# Side-chain replacements in a minibinder against a polymerase beta nucleotidyltransferase domain

The target was a polymerase beta nucleotidyltransferase domain-containing protein from Bacteroidota.

Target sequence: MILSTEHIKQVIVNFFTDKPVKKVWLFGSYARGEADENSDVDVLVDIDYTKPIGWEYFSWNDELSDRLKKKVDIVSAGWENKFVKPFIDKDKYIIYER

Starting binder: NEEEEAYLRARHEFRKIAKRIKRVLKRMEDEDLSADERRRDWEELFKALKELREVMKKYSKEFSWNELYKIFRSMIREIAAQ

Structure prediction before any mutation:
Amino acid sequence: MILSTEHIKQVIVNFFTDKPVKKVWLFGSYARGEADENSDVDVLVDIDYTKPIGWEYFSWNDELSDRLKKKVDIVSAGWENKFVKPFIDKDKYIIYER
Amino acid sequence: NEEEEAYLRARHEFRKIAKRIKRVLKRMEDEDLSADERRRDWEELFKALKELREVMKKYSKEFSWNELYKIFRSMIREIAAQ
């Protein structure tokens, strides 16, 4: 199954509204309009580093994957792999902003 | 055997990282931390996650990423429950 951008946005907004996240971008094959049935949903998050977090942080990937029925890969802004960052920056666009 | 020894070594390294994460998360519970102190705690958390990725890469010949992730998640659950 290939998800619509509108569905991804709706789930992302609902999920991150109560979390210390200021902004979320979509990147990768979904952002490029090139997703197939095996594509992961790739998201970049800008965390509000002035707020605390608990153990729930380690469940975000699984919880979000559950809601989307797709594997979700979450990357944190400022902590991107340097070889991947240029590709993220080229593809990314905002789907949620606080 | 070699695979069992690698599993025990990976588990040992994951446990050290999980304990470091626990200490950071415990500090974050302190309501009196300044914004700068909280930012430093997040930085420590991400440094621990970077170390985790390095350990997973180190044992990627012996185990798949999925297997290593399951091991780490079980450690996180154990330590969070303590």

All structures and effects on binding described here were computed, not measured.

## 1. Isoleucine 76 to methionine

Ile76, in the binder's third helix, rested against target Trp55. Once it was changed to methionine, the predicted interaction was severely undermined, and the starting design was kept. The mutant could not be placed reliably on the target. A compact, branched side chain may have supported the tryptophan ring better than a flexible one.

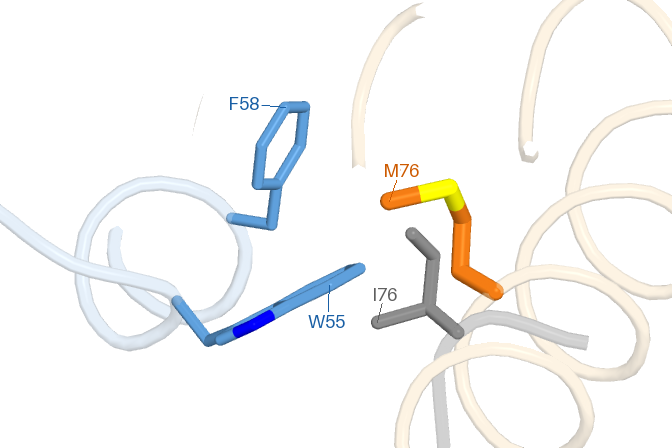
Isoleucine 76 to methionine beside target Trp55 and Phe58, with the old side chain gray, the new one orange and target residues blue. Each close-up shows one of several predicted models, with close polar atoms joined by dashes; the description keeps to bonds found in a majority of the models.

## 2. Leucine 33 to threonine

Binder Leu33 lay in a loop and made no consistent contact with the target. The threonine mutant was predicted to be the stronger binder and became the best design so far. Thr33 also stayed clear of the target, while binder Lys47 lost contact with target Trp79. The contacts did not explain the gain, though a small polar residue may have suited the loop.

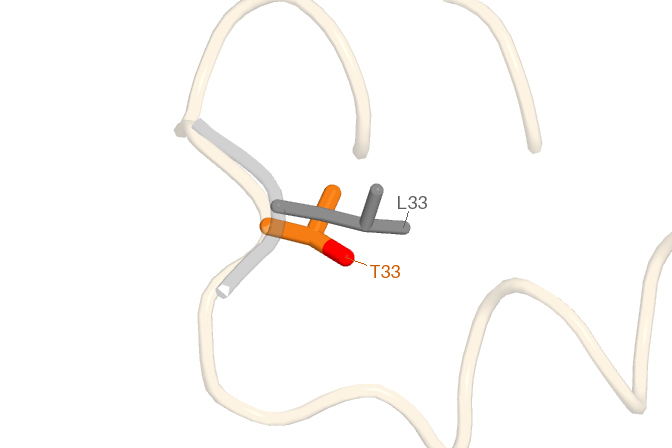
Leucine 33 to threonine, with no target residue near enough to be drawn.

## 3. Arginine 38 to alanine and tryptophan 42 to glutamine

Both residues belonged to the binder's second helix. Arg38 lay along target Thr50, Lys51 and Pro52. Trp42 touched target Ile47, Tyr49, Ile53 and Tyr57 and hydrogen-bonded to the backbone of Lys51.

Predicted affinity after the two replacements was greatly reduced, and neither was kept. No reliable binding arrangement emerged. Losing the large indole ring, which offered both a nonpolar surface and a hydrogen-bond donor, was a plausible cause, but the two effects were not separated.

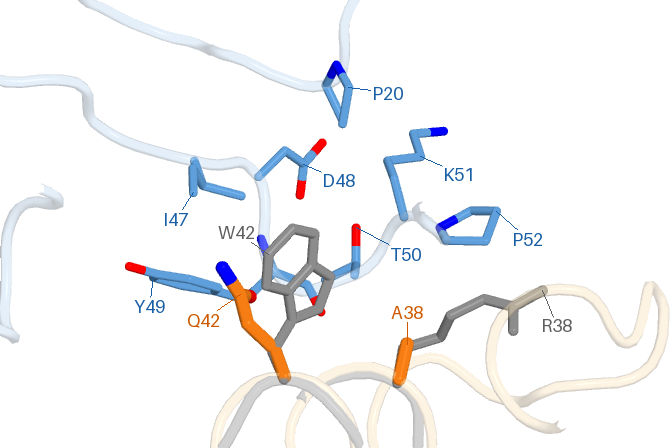
Arginine 38 to alanine and tryptophan 42 to glutamine, overlaid on the earlier design's pose beside target Pro20 and the stretch from Ile47 to Pro52.

## 4. Glutamate 43 to tryptophan

Glu43, in the binder's second helix, touched target Trp79. Changing it to tryptophan helped predicted binding, and the replacement was carried forward. Trp43 met the same target residue, and its broad aromatic surface probably matched that ring better than a charged carboxylate had.

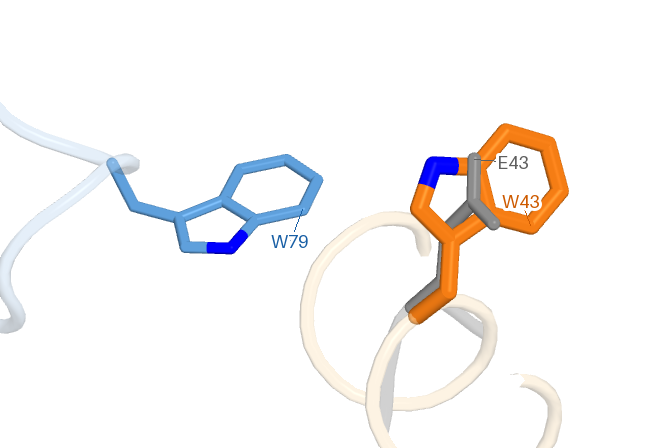
Glutamate 43 to tryptophan beside target Trp79.

## 5. Phenylalanine 46 to tryptophan

Binder Phe46, a turn further along, sat among target Ile47, Tyr49, Ser76 and Trp79. According to the model, tryptophan here badly impaired recognition of the target, so phenylalanine stayed. The mutant had no dependable docked position, suggesting that the larger ring did not fit this site.

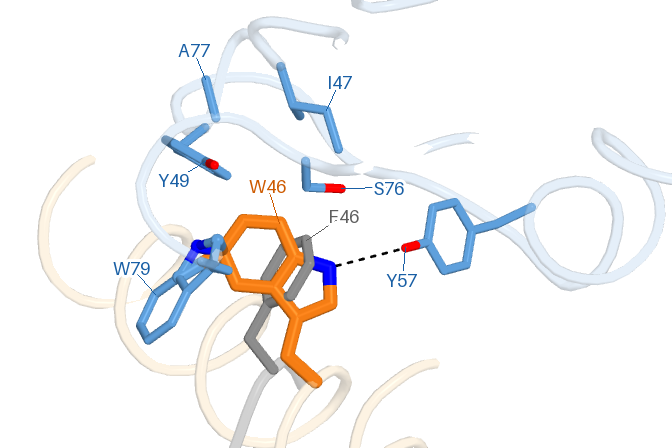
Phenylalanine 46 to tryptophan among target Ile47, Tyr49, Tyr57, Ser76, Ala77 and Trp79.

## 6. Leucine 49 to valine

Leu49, in the binder's second helix, contacted target Tyr57 and Phe58. With valine in its place, the predicted interaction was about as strong as in the best design so far, which was retained. Val49 reached only Phe58, but binder Tyr69 gained a hydrogen bond to the Phe58 backbone, and binder Arg73 gained one to target Ser59. These may have offset the lost contact.

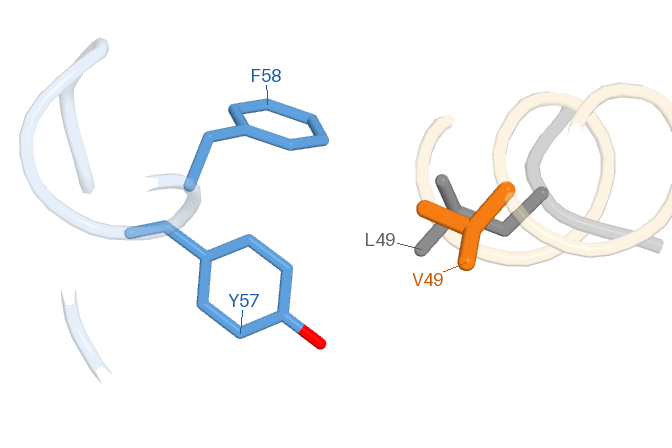
Leucine 49 to valine beside target Tyr57 and Phe58.

## 7. Tryptophan 43 to arginine and phenylalanine 46 to methionine

Binder Trp43 and Phe46 both touched target Trp79, and Phe46 also met Ile47, Tyr49 and Ser76. The double mutant was predicted to be a far weaker binder and was discarded.

Arg43 still touched Trp79. Met46 contacted Tyr57, Ser76 and Trp79 but no longer Ile47 or Tyr49, and binder Arg39 lost its backbone hydrogen bond to target Tyr49. Poorer coverage of this largely nonpolar patch was a likely cause, although neither replacement could be blamed alone.

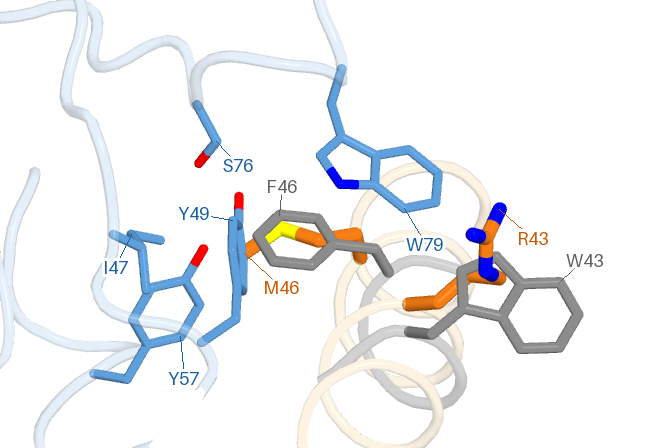
Tryptophan 43 to arginine and phenylalanine 46 to methionine near target Ile47, Tyr49, Tyr57, Ser76 and Trp79.

## 8. Arginine 39 to tyrosine

Arg39, in the binder's second helix, lay against target Tyr49, and their backbones shared a hydrogen bond. Computed affinity fell after the change to tyrosine, and arginine was kept. Tyr39 still touched Tyr49, but the hydrogen bond was gone. The rigid ring may have shifted the helix against this target loop.

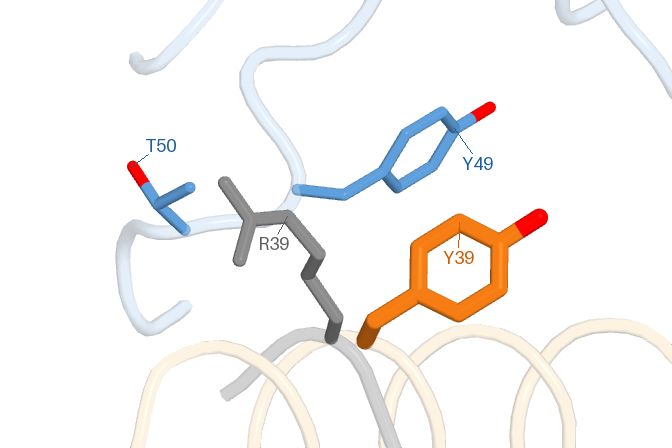
Arginine 39 to tyrosine beside target Tyr49 and Thr50.

## 9. Leucine 49 to asparagine and phenylalanine 72 to tryptophan

Binder Leu49 touched target Tyr57 and Phe58, while Phe72, in the third helix, only grazed Phe58. Together the replacements helped predicted binding, and both entered the best design so far.

Asn49 kept leucine's partners, and Trp72 settled against Phe58. Binder Ala18 gained contact with target Trp55, and binder Leu45 and Phe46 with Tyr57. Binder Ala35 left target Thr50, and the Arg39 backbone hydrogen bond disappeared, so that bond was apparently dispensable. Closer packing around the target's aromatic helix may have accounted for the gain, but neither replacement was tested alone.

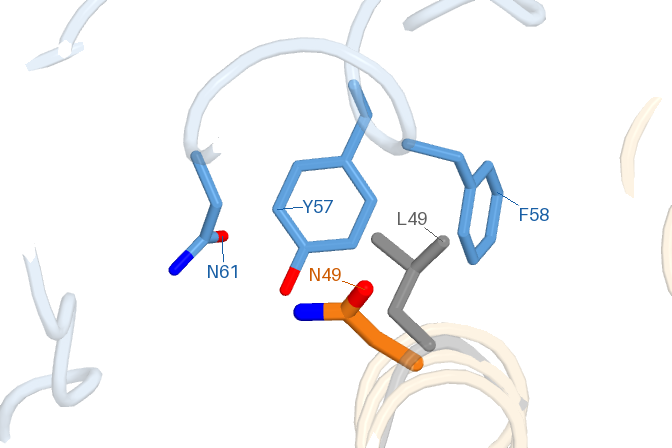
Leucine 49 to asparagine beside target Tyr57, Phe58 and Asn61, with the old binder overlaid on the new pose.

## 10. Arginine 38 to threonine

Binder Arg38 now touched target Tyr49, Thr50 and Lys51 and hydrogen-bonded to the Thr50 backbone. In the model, threonine left recognition essentially intact, and the design stayed as it was. Thr38 still touched Thr50 and Lys51, binder Ala35 regained Thr50, and binder Leu45 lost target Tyr57. This tolerance hinted that losing Trp42 had been the greater problem in mutant 3, though alanine at position 38 was never tried alone.

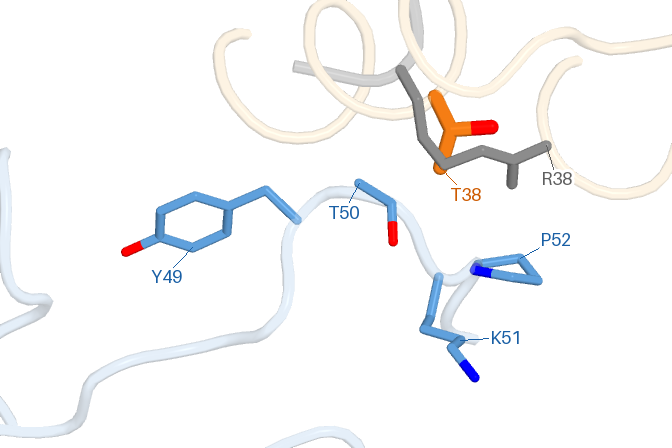
Arginine 38 to threonine beside target Tyr49, Thr50, Lys51 and Pro52.

## 11. Arginine 73 to isoleucine

Arg73, in the binder's third helix, formed a salt bridge with target Asp62. Once isoleucine was introduced, the predicted interaction was roughly preserved, and the replacement was not adopted. Ile73 made no lasting target contact, but binder Trp65 hydrogen-bonded to Asp62. Either the salt bridge contributed little or the new bond compensated.

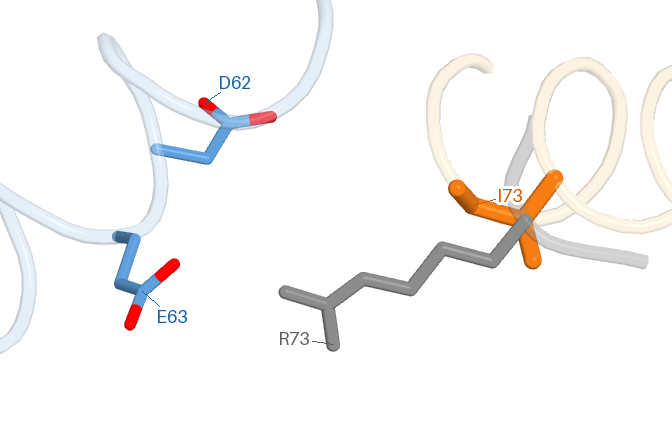
Arginine 73 to isoleucine near target Asp62 and Glu63.

## 12. Leucine 25 to phenylalanine

Leu25, in the binder's first helix, fitted against target Ile53, Gly54 and Trp55. The phenylalanine mutant was expected to bind more weakly and was set aside. Phe25 kept Gly54 and Trp55 but lost Ile53. Binder Met28 also left Ile53, Arg38 stopped packing against target Thr50, and Trp42 lost its hydrogen bond to target Lys51. The bulkier ring probably pushed the binder away from this loop.

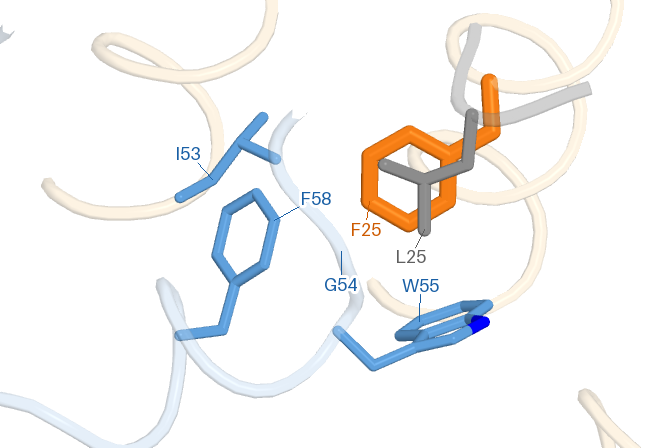
Leucine 25 to phenylalanine beside target Ile53, Gly54, Trp55 and Phe58.

## 13. Isoleucine 21 to leucine

Binder Ile21, a turn earlier, contacted target Trp55 and Phe58. Predicted affinity was reduced with leucine, so isoleucine remained. Leu21 touched the same residues, leaving the loss unexplained by contacts. The position of the side-chain branch may have affected the fit against the rings.

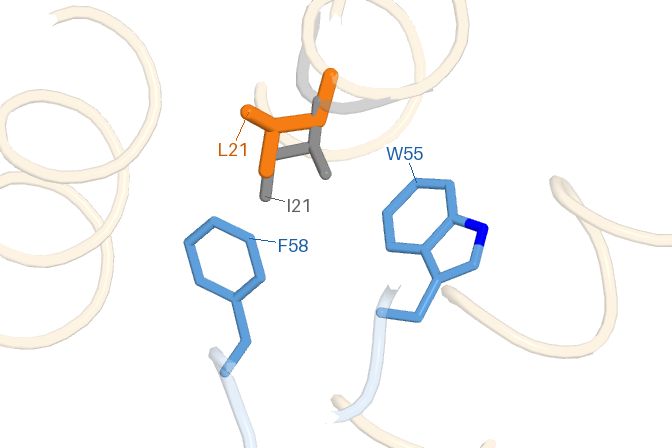
Isoleucine 21 to leucine beside target Trp55 and Phe58.

## 14. Leucine 52 to glutamate

Leu52, in the binder's second helix, only brushed target Phe58. The change to glutamate hurt predicted binding and was dropped. Glu52 had no stable target contact, binder Ala18 lost target Trp55, and binder Asn49 lost target Tyr57. A charge at this nonpolar edge may have disturbed the neighboring packing.

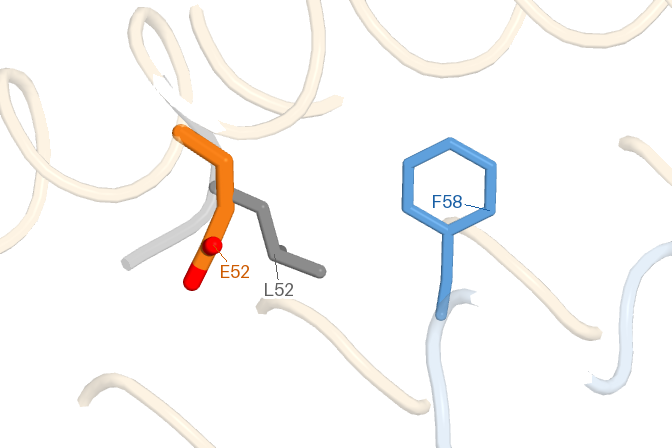
Leucine 52 to glutamate near target Phe58.

## 15. Phenylalanine 46 to isoleucine

Binder Phe46 now touched target Ile47, Tyr49, Tyr57, Ser76 and Trp79. According to the model, isoleucine enhanced recognition, and this mutant became the best design so far. Ile46 kept all those partners except Tyr57. Taken with the tryptophan result, this suggested a site of limited size that preferred a compact hydrophobic side chain.

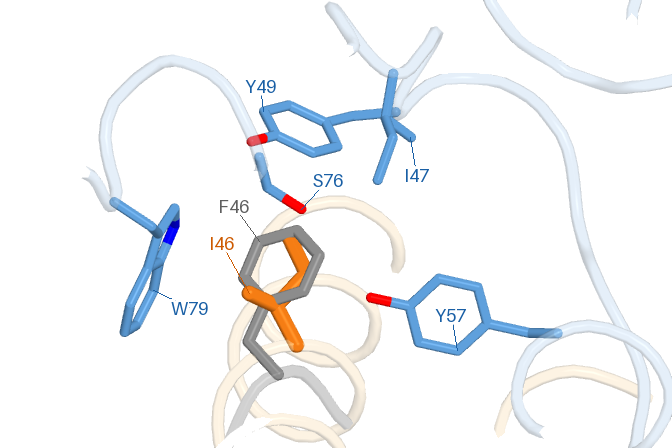
Phenylalanine 46 to isoleucine among target Ile47, Tyr49, Tyr57, Ser76 and Trp79.

## 16. Methionine 28 to leucine

Met28, in the binder's first helix, rested on target Ile53. Once it was changed to leucine, the predicted interaction was greatly weakened, and methionine was retained. Leu28 scarcely reached Ile53, and binder Arg38 stopped packing against target Thr50 and Lys51. Methionine's longer, unbranched chain probably reached the loop where leucine could not.

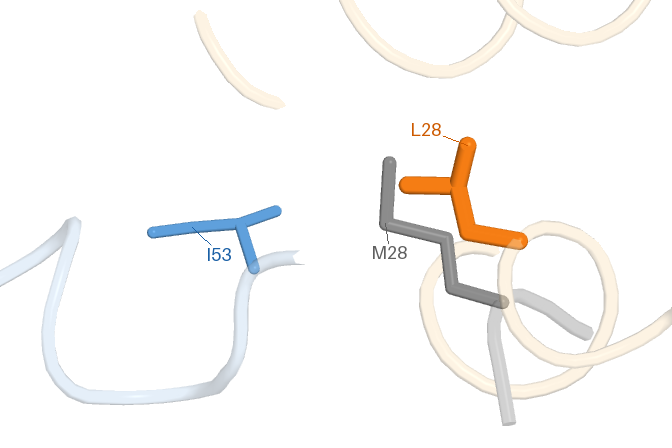
Methionine 28 to leucine beside target Ile53.

## The final design

Mutant 15 was the best design overall, carrying Thr33, Trp43, Ile46, Asn49 and Trp72. It was predicted to bind far better than the starting design, with a confidently modelled interface.

Final binder: NEEEEAYLRARHEFRKIAKRIKRVLKRMEDEDTSADERRRDWWELIKANKELREVMKKYSKEFSWNELYKIWRSMIREIAAQ

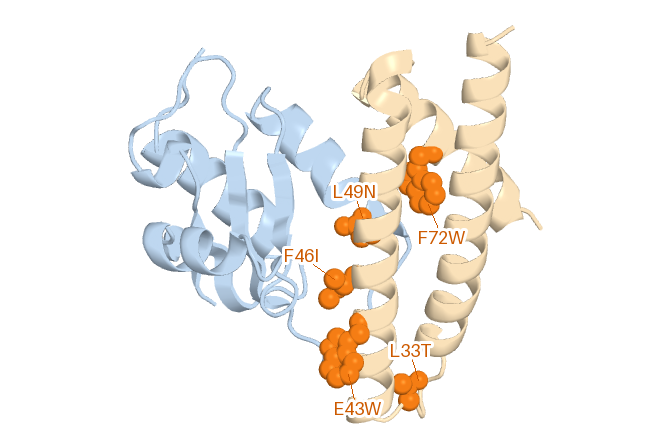
The final complex, with the target pale blue, the binder pale orange and side chains that differ from the start as orange spheres.

## What the target wanted from a binder

The predictions favored closely fitted nonpolar side chains. Around target Trp55 and Phe58, these were binder Ile21, Leu25 and Ile76, with Trp72 favored in combination with Asn49. The target loop from Tyr49 to Ile53 suited a long, flexible Met28, arginine over tyrosine at binder position 39, and probably Trp42 for both packing and a backbone hydrogen bond. Near target Trp79, the preference was for a large aromatic residue at binder position 43 and a compact, branched one at 46.

Binder Arg38 and Arg73 could each be replaced at little predicted cost, and position 49 tolerated valine. The changes to avoid were extra bulk at binder positions 25 and 46, a negative charge at 52, and seemingly conservative hydrophobic exchanges at 21, 28 and 76, where shape appeared to matter as much as hydrophobicity.